# Substitutions in a minibinder against a bacterial methylated-DNA--protein-cysteine methyltransferase

The target methyltransferase: MNYYTIAPSPLGEMTLQANDEGILGIWFTTQTTRPDDLGQEDANHPVLGLALTQLNEYFSGKRTQFDLPIAAKGTAFQMQVWQALTTIPYGETWSYQELANTIGNPKAVRAVGLANGKNPVSIVVPCHRVIGKNGKLTGYAGGIERKQWLLERESNQGR

The starting binder, 65 residues long: MVRFGIDYSDPESATRSIRRLFDSVKDPKQKRDLAEFYYRRILRERKEFTPADREFLRKLKEIIQ

Modelled complex:
Amino acid sequence: MNYYTIAPSPLGEMTLQANDEGILGIWFTTQTTRPDDLGQEDANHPVLGLALTQLNEYFSGKRTQFDLPIAAKGTAFQMQVWQALTTIPYGETWSYQELANTIGNPKAVRAVGLANGKNPVSIVVPCHRVIGKNGKLTGYAGGIERKQWLLERESNQGR
Amino acid sequence: MVRFGIDYSDPESATRSIRRLFDSVKDPKQKRDLAEFYYRRILRERKEFTPADREFLRKLKEIIQ
Repeated sequence: MNYYTIAPSPLGEMTLQANDEGILGIWFTTQTTRPDDLGQEDANHPVLGLALTQLNEYFSGKRTQFDLPIAAKGTAFQMQVWQALTTIPYGETWSYQELANTIGNPKAVRAVGLANGKNPVSIVVPCHRVIGKNGKLTGYAGGIERKQWLLERESNQGR
Repeated sequence: MVRFGIDYSDPESATRSIRRLFDSVKDPKQKRDLAEFYYRRILRERKEFTPADREFLRKLKEIIQ
């Protein structure tokens, strides 16, 4: 059974979804990867409540790492990429090439970029921390403006 | 410490993952709600309990109360 809640954030409304195993997704309003069937709305779901607490702490500058059960599923390749994303430290960025190297597949830069864009768990799985070779902010499902906001926020907290 | 799935088919791994999550939760109400959530899930999903499972279930019950 899937459960969801919708909550405000400095970057607009977020939809959070969970099942009995953990978080399935976190999406901004403009993301097309959000499923149409979200399940039952439950603002009191314990896992959704925990995720909201940690996101609010992140936005207020009090949290730099998340500790949440993630139940999102994808292909074996997607899962490998998303797991590697969680190792990019707060306030740092990697190139798509560095991400490809990290998963042991240095030739797969385009495929890594596509998997990065398919990340269903915004912010918590930090696909916003991957940028183009020249520092270009390309390919963020939540929009380039949100990606820039997140990166500037994380950079300023590191100062 | 984001985790991609708790492996409920491996009770020792699942218990370690859930315990680590609980150690990170500060709010007593959230901790109690999560304890009740995982207590009910473990009882529903497992047919047999190891001594470690029984000890962990006992600790969850203490948090719920």

The binder's opening loop runs along target Phe66 to Ile70, pairing backbone with backbone. Its first helix lies against target Leu50, Asp67 and Pro69, and its second reaches from target Thr53, across Pro46, to the acidic Asp20 and Glu21. All structures and effects here are computed, not measured, and real binding may differ.

Each variant is compared with the parent sequence, meaning the best design so far.

1. Is R3H/T15I predicted to make a better or a worse binder? A better one, and it becomes the parent sequence. Binder Arg3 makes backbone hydrogen bonds with target Leu68 and Ile70, whereas His3 holds no lasting contact. Position 15, in the first helix, has none before or after. The contacts do not explain the gain.

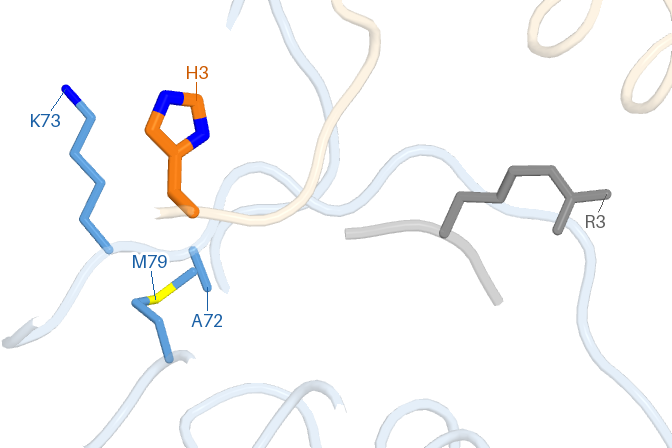
R3H near target Ala72, Lys73 and Met79, with the old binder laid onto the new pose, the old side chain gray, the new one orange and target residues blue. These views use one predicted model apiece and draw its polar contacts as dashes; the text counts only contacts that most of the models share.

2. What happens to predicted binding in the S24T/Y38I variant? It falls sharply. Binder Ser24 only grazes target Gln54, Arg63 and Asp67, and binder Tyr38 brushes Val47 and Pro69, yet the variant cannot be placed reliably. Two beta-branched side chains may unsettle the binder's helices.

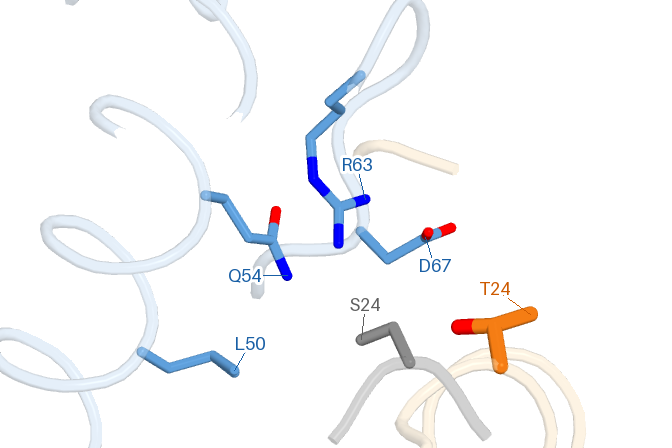
S24T beside target Leu50, Gln54, Arg63 and Asp67.

3. True or false: F37R is expected to outperform the parent sequence. False, it is expected to underperform badly. Phe37, in the binder's second helix, rests against target Asp20, His45, Pro46 and Val47; with arginine, no convincing complex emerges. This patch probably suits a flat, nonpolar ring better than a flexible, charged chain.

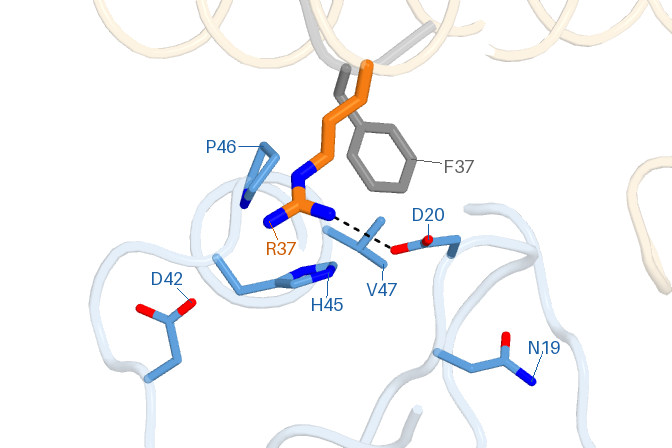
F37R among target Asp20, His45, Pro46 and Val47.

4. If Q30I/R44N were built, would it beat the parent sequence? Probably not; it is predicted to fall far short, with no dependable pose. Binder Gln30 hydrogen-bonds to target Thr53 and the Gly49 backbone, while binder Arg44 forms a salt bridge with Asp20. Isoleucine lacks the amide and asparagine the charge, so either loss could matter.

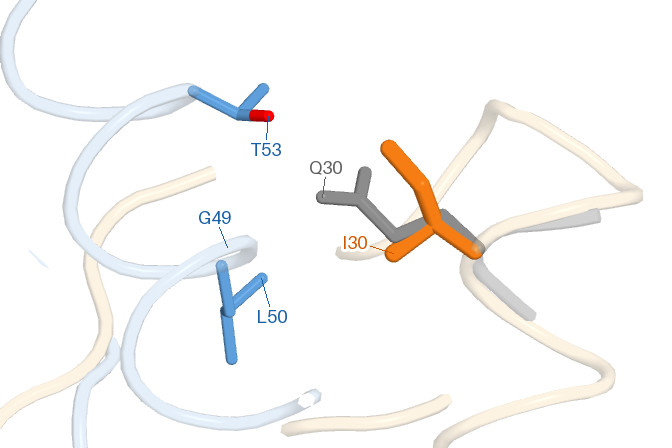
Q30I laid onto the earlier pose, near target Gly49, Leu50 and Thr53.

5. Would you judge L21F/F37S a better or a worse binder? Much worse, as modelled, and its placement is uncertain. Binder Leu21 lies against target Leu68 and Pro69, where phenylalanine might crowd, while serine removes the ring covering target Pro46 and Val47. The two effects cannot be separated.

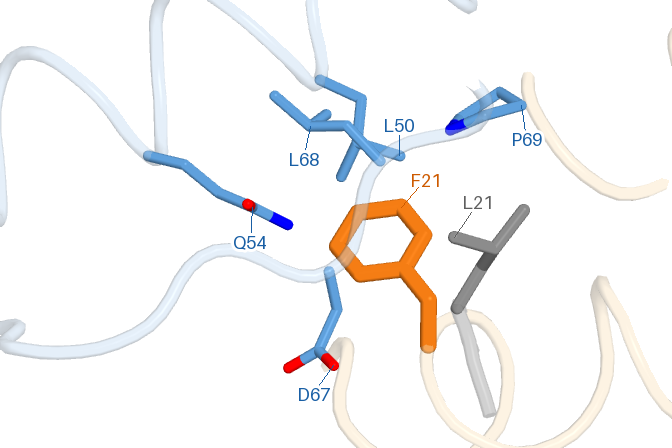
L21F laid onto the earlier pose, near target Leu50, Leu68 and Pro69.

6. What does L34W do to binding? The prediction is a steep drop. Binder Leu34 nestles against target Pro46 and Leu50, and the variant finds no settled position. The bulky indole may not fit between the second helix and the target.

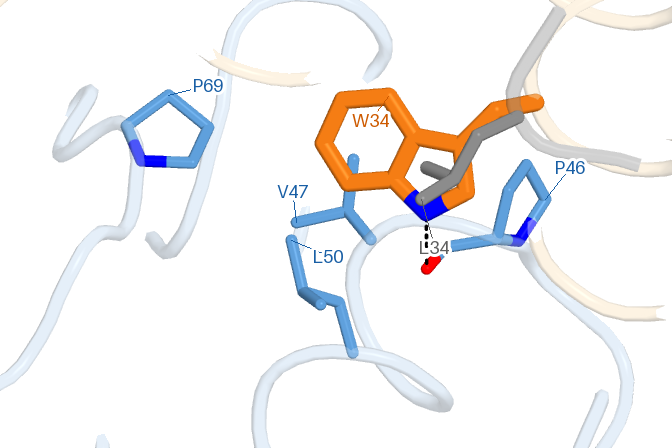
L34W beside target Pro46, Val47, Leu50 and Pro69.

7. True or false: G5R would outperform the parent sequence. True, by prediction, and it is carried forward. Binder Arg5 keeps glycine's backbone hydrogen bond with target Ile70, adds a hydrogen bond to the Ala72 backbone, and takes over the Met79 contact from binder Phe4. A long side chain with a polar tip seems to reach surface that glycine leaves unused.

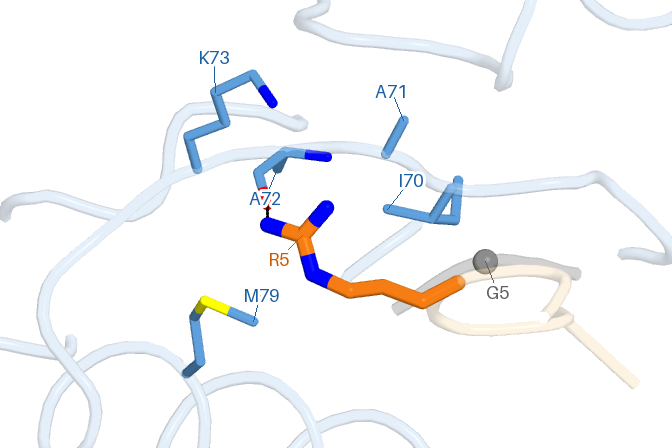
G5R beside target Ile70, Ala72 and Met79.

8. Suppose F4I/D33L were made: would it beat the parent sequence? Probably not; its computed binding is far poorer. Binder Ile4 retains target Ile70, Trp82 and Gln83, trading Thr86 and Val125 for Met79 and new backbone hydrogen bonds. Binder Leu33 keeps target Pro46 and adds Leu50. However, binder Arg5 loses its bond to target Ala72, and binder Arg20 its salt bridge with Asp67. These mixed changes do not clearly explain so large a fall.

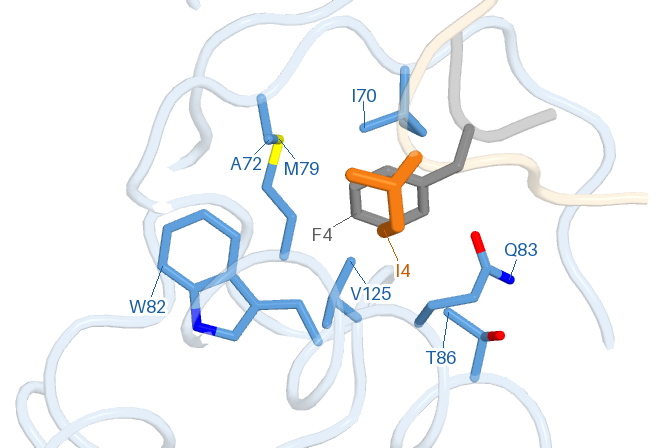
F4I among target Ile70, Met79, Trp82 and Gln83.

9. Does F4W make this a better or a worse binder? Neither; it is predicted to stay comparable, and the parent sequence stands. Binder Trp4 covers much the same surface around target Ile70 and Trp82, exchanging Thr86 for Met79, while binder Arg20 loses its salt bridge. The larger ring appears tolerated but brings no net benefit.

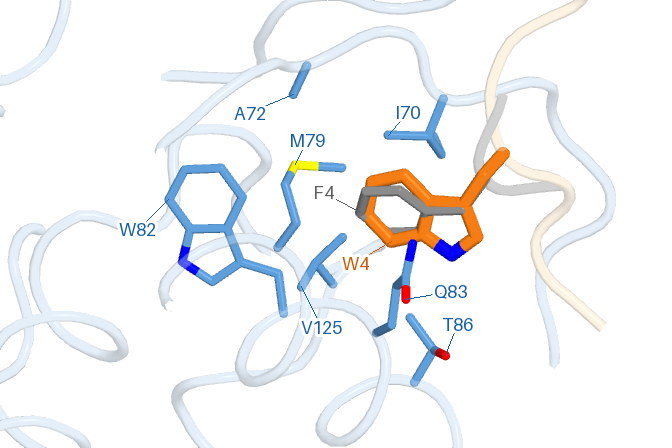
F4W among target Ile70, Met79, Trp82 and Val125.

10. What happens to binding with F4N/F37L? It is expected to go down. Binder Asn4 gives up phenylalanine's packing and only skims target Leu68 to Ile70. Binder Leu37 keeps target Asp20 and Pro46 but loses His45 and Val47, and target Leu50 passes from binder Leu34 to Val25. Thinner coverage by residue 37 may contribute, though it is not tested alone.

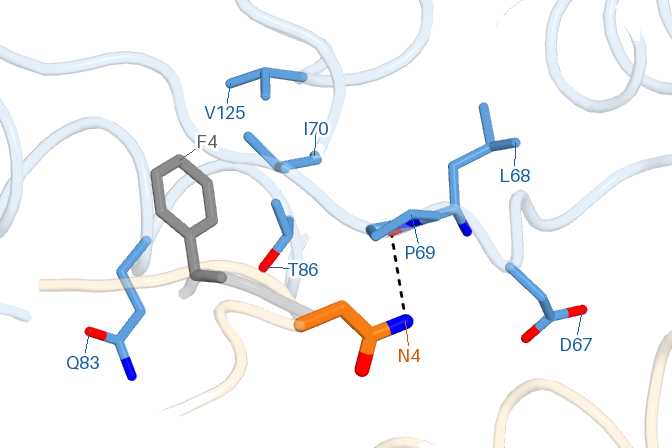
F4N near target Leu68, Pro69 and Ile70.

11. True or false: V2W/F37N would bind better than the parent sequence. False, it is predicted to bind worse, and in a different pose. Binder Val2 pairs with the target Phe66 backbone and touches Ile70 and Thr86; Trp2 keeps no stable contact. Binder Asn37 touches target Pro46 and hydrogen-bonds to its backbone, but loses the ring's other partners. Either substitution could drive the shift.

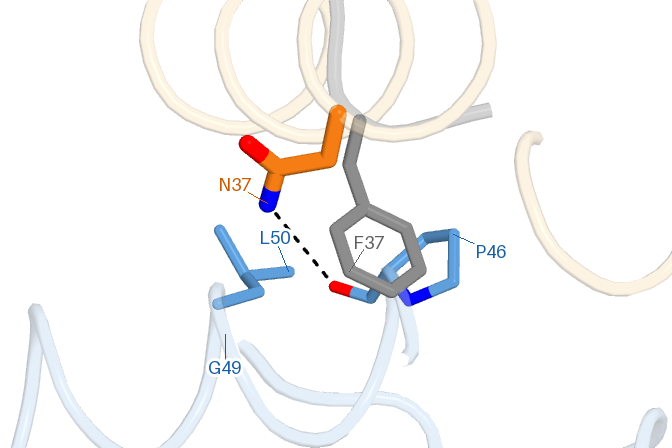
F37N near target Pro46, Gly49 and Leu50, with the old binder laid onto the new pose.

12. Were Q30F/F37L built, would it beat the parent sequence? Probably not; it is modelled as far weaker, without a trustworthy pose. Binder Phe30 cannot make glutamine's hydrogen bonds to target Gly49 and Thr53. Since Leu37 still permits a pose in variant 10, suspicion falls on position 30 or on the combination.

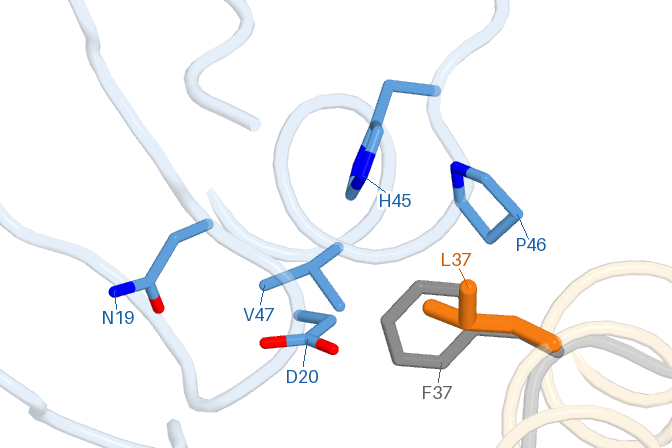
F37L laid onto the earlier pose, near target Asp20, His45, Pro46 and Val47.

13. How would you assess Y8H, better or worse? Neither; predicted binding is about level, and the substitution is not kept. Binder Tyr8 leans on target Glu21, which the smaller histidine scarcely reaches. Binder Arg20 and Leu21 also lose target Asp67 and Leu68, respectively, at little apparent cost.

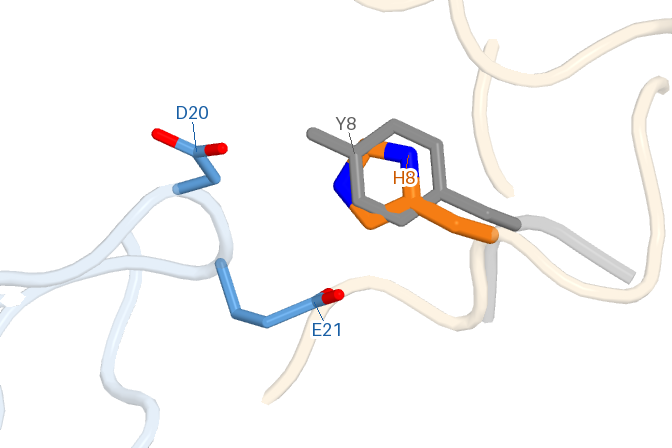
Y8H beside target Asp20 and Glu21.

14. Where does binding go in the F4S/Y8F variant? It is predicted to rise greatly, giving a new parent sequence. Binder Ser4 abandons the packing around target Trp82, while binder Phe8 contacts Asp20 as well as Glu21. Binder His3 now meets target Asp67, and binder Arg5 exchanges its Ala72 bond for packing and a salt bridge with Glu21. Binder Arg20 and Leu21 lose the same contacts as in variant 13. The loop may settle better against the acidic pair, but neither substitution can take sole credit.

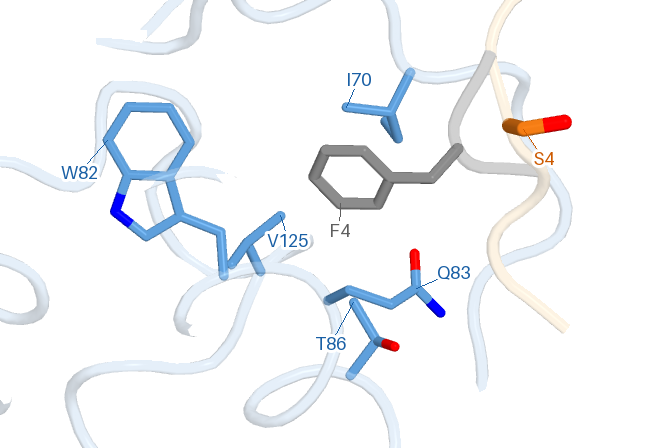
F4S near target Ile70, Trp82, Gln83, Thr86 and Val125.

15. True or false: D7I/R44K would outperform the parent sequence. False, it is computed to do far worse, with no reliable placement. Binder Asp7 sits close to the like-charged target Glu21, so removing it looks helpful, and lysine retains the charge that binder Arg44 offers target Asp20. Perhaps Asp7 shapes the loop, or the salt bridge needs arginine's reach.

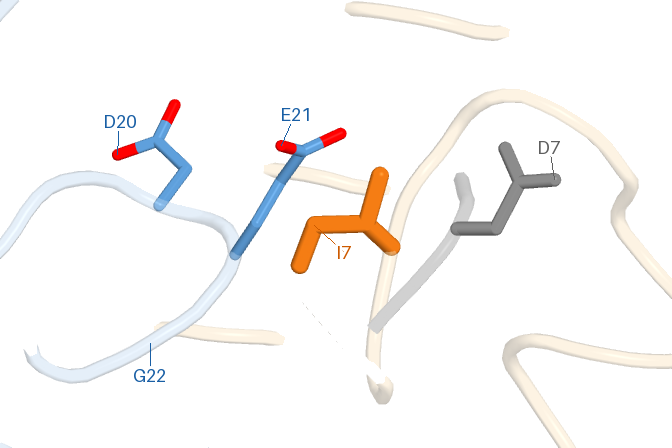
D7I laid onto the earlier pose, near target Asp20, Glu21 and Gly22.

16. Assuming I6W/L34F were built, would it beat the parent sequence? Probably not; the prediction puts it far behind and leaves its pose unresolved. Binder Ile6 pairs with the target Glu21 backbone and fits against Glu21 and Pro69, while binder Leu34 meets Pro46 and Val47. Both replacements add bulk, so crowding is plausible, as with L34W.

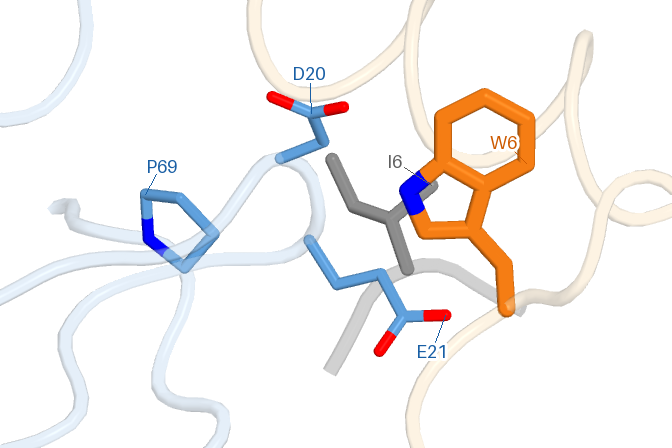
I6W beside target Asp20, Glu21 and Pro69.

The best design is variant 14, which carries R3H/F4S/G5R/Y8F/T15I and is predicted to bind far better than the start, with a confidently modelled interface: MVHSRIDFSDPESAIRSIRRLFDSVKDPKQKRDLAEFYYRRILRERKEFTPADREFLRKLKEIIQ

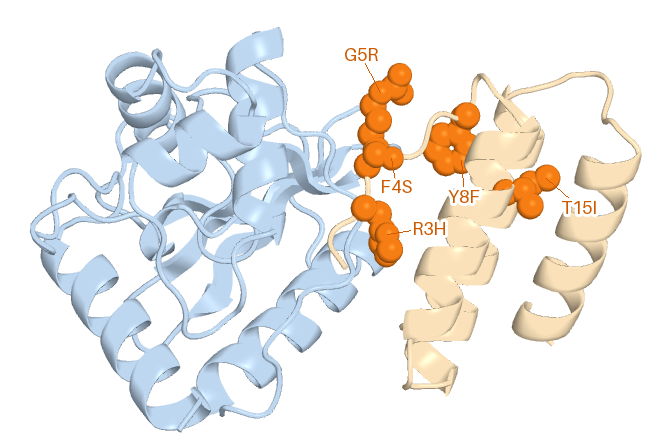
The final complex, with the target pale blue, the binder pale orange and side chains that differ from the start as orange spheres.

What, then, does this target want? The predictions favor a binder loop that pairs its backbone with target Phe66, Leu68 and Ile70, with aliphatic side chains at binder positions 2 and 6. Around target Asp20 and Glu21, they favor binder arginines at 5 and 44, alongside the unvaried Arg41. Binder position 4 need not be large, at least when serine there accompanies Phe8.

In the binder's second helix, the predictions favor a hydrogen-bonding glutamine at 30, leucine at 34 and phenylalanine at 37 over target Pro46 and Val47. The clearest things to avoid are tryptophan at 34 and arginine at 37, each damaging alone. Every other variant that replaces Gln30, Leu34, Phe37 or Arg44 also fares worse, although paired substitutions leave the individual costs uncertain.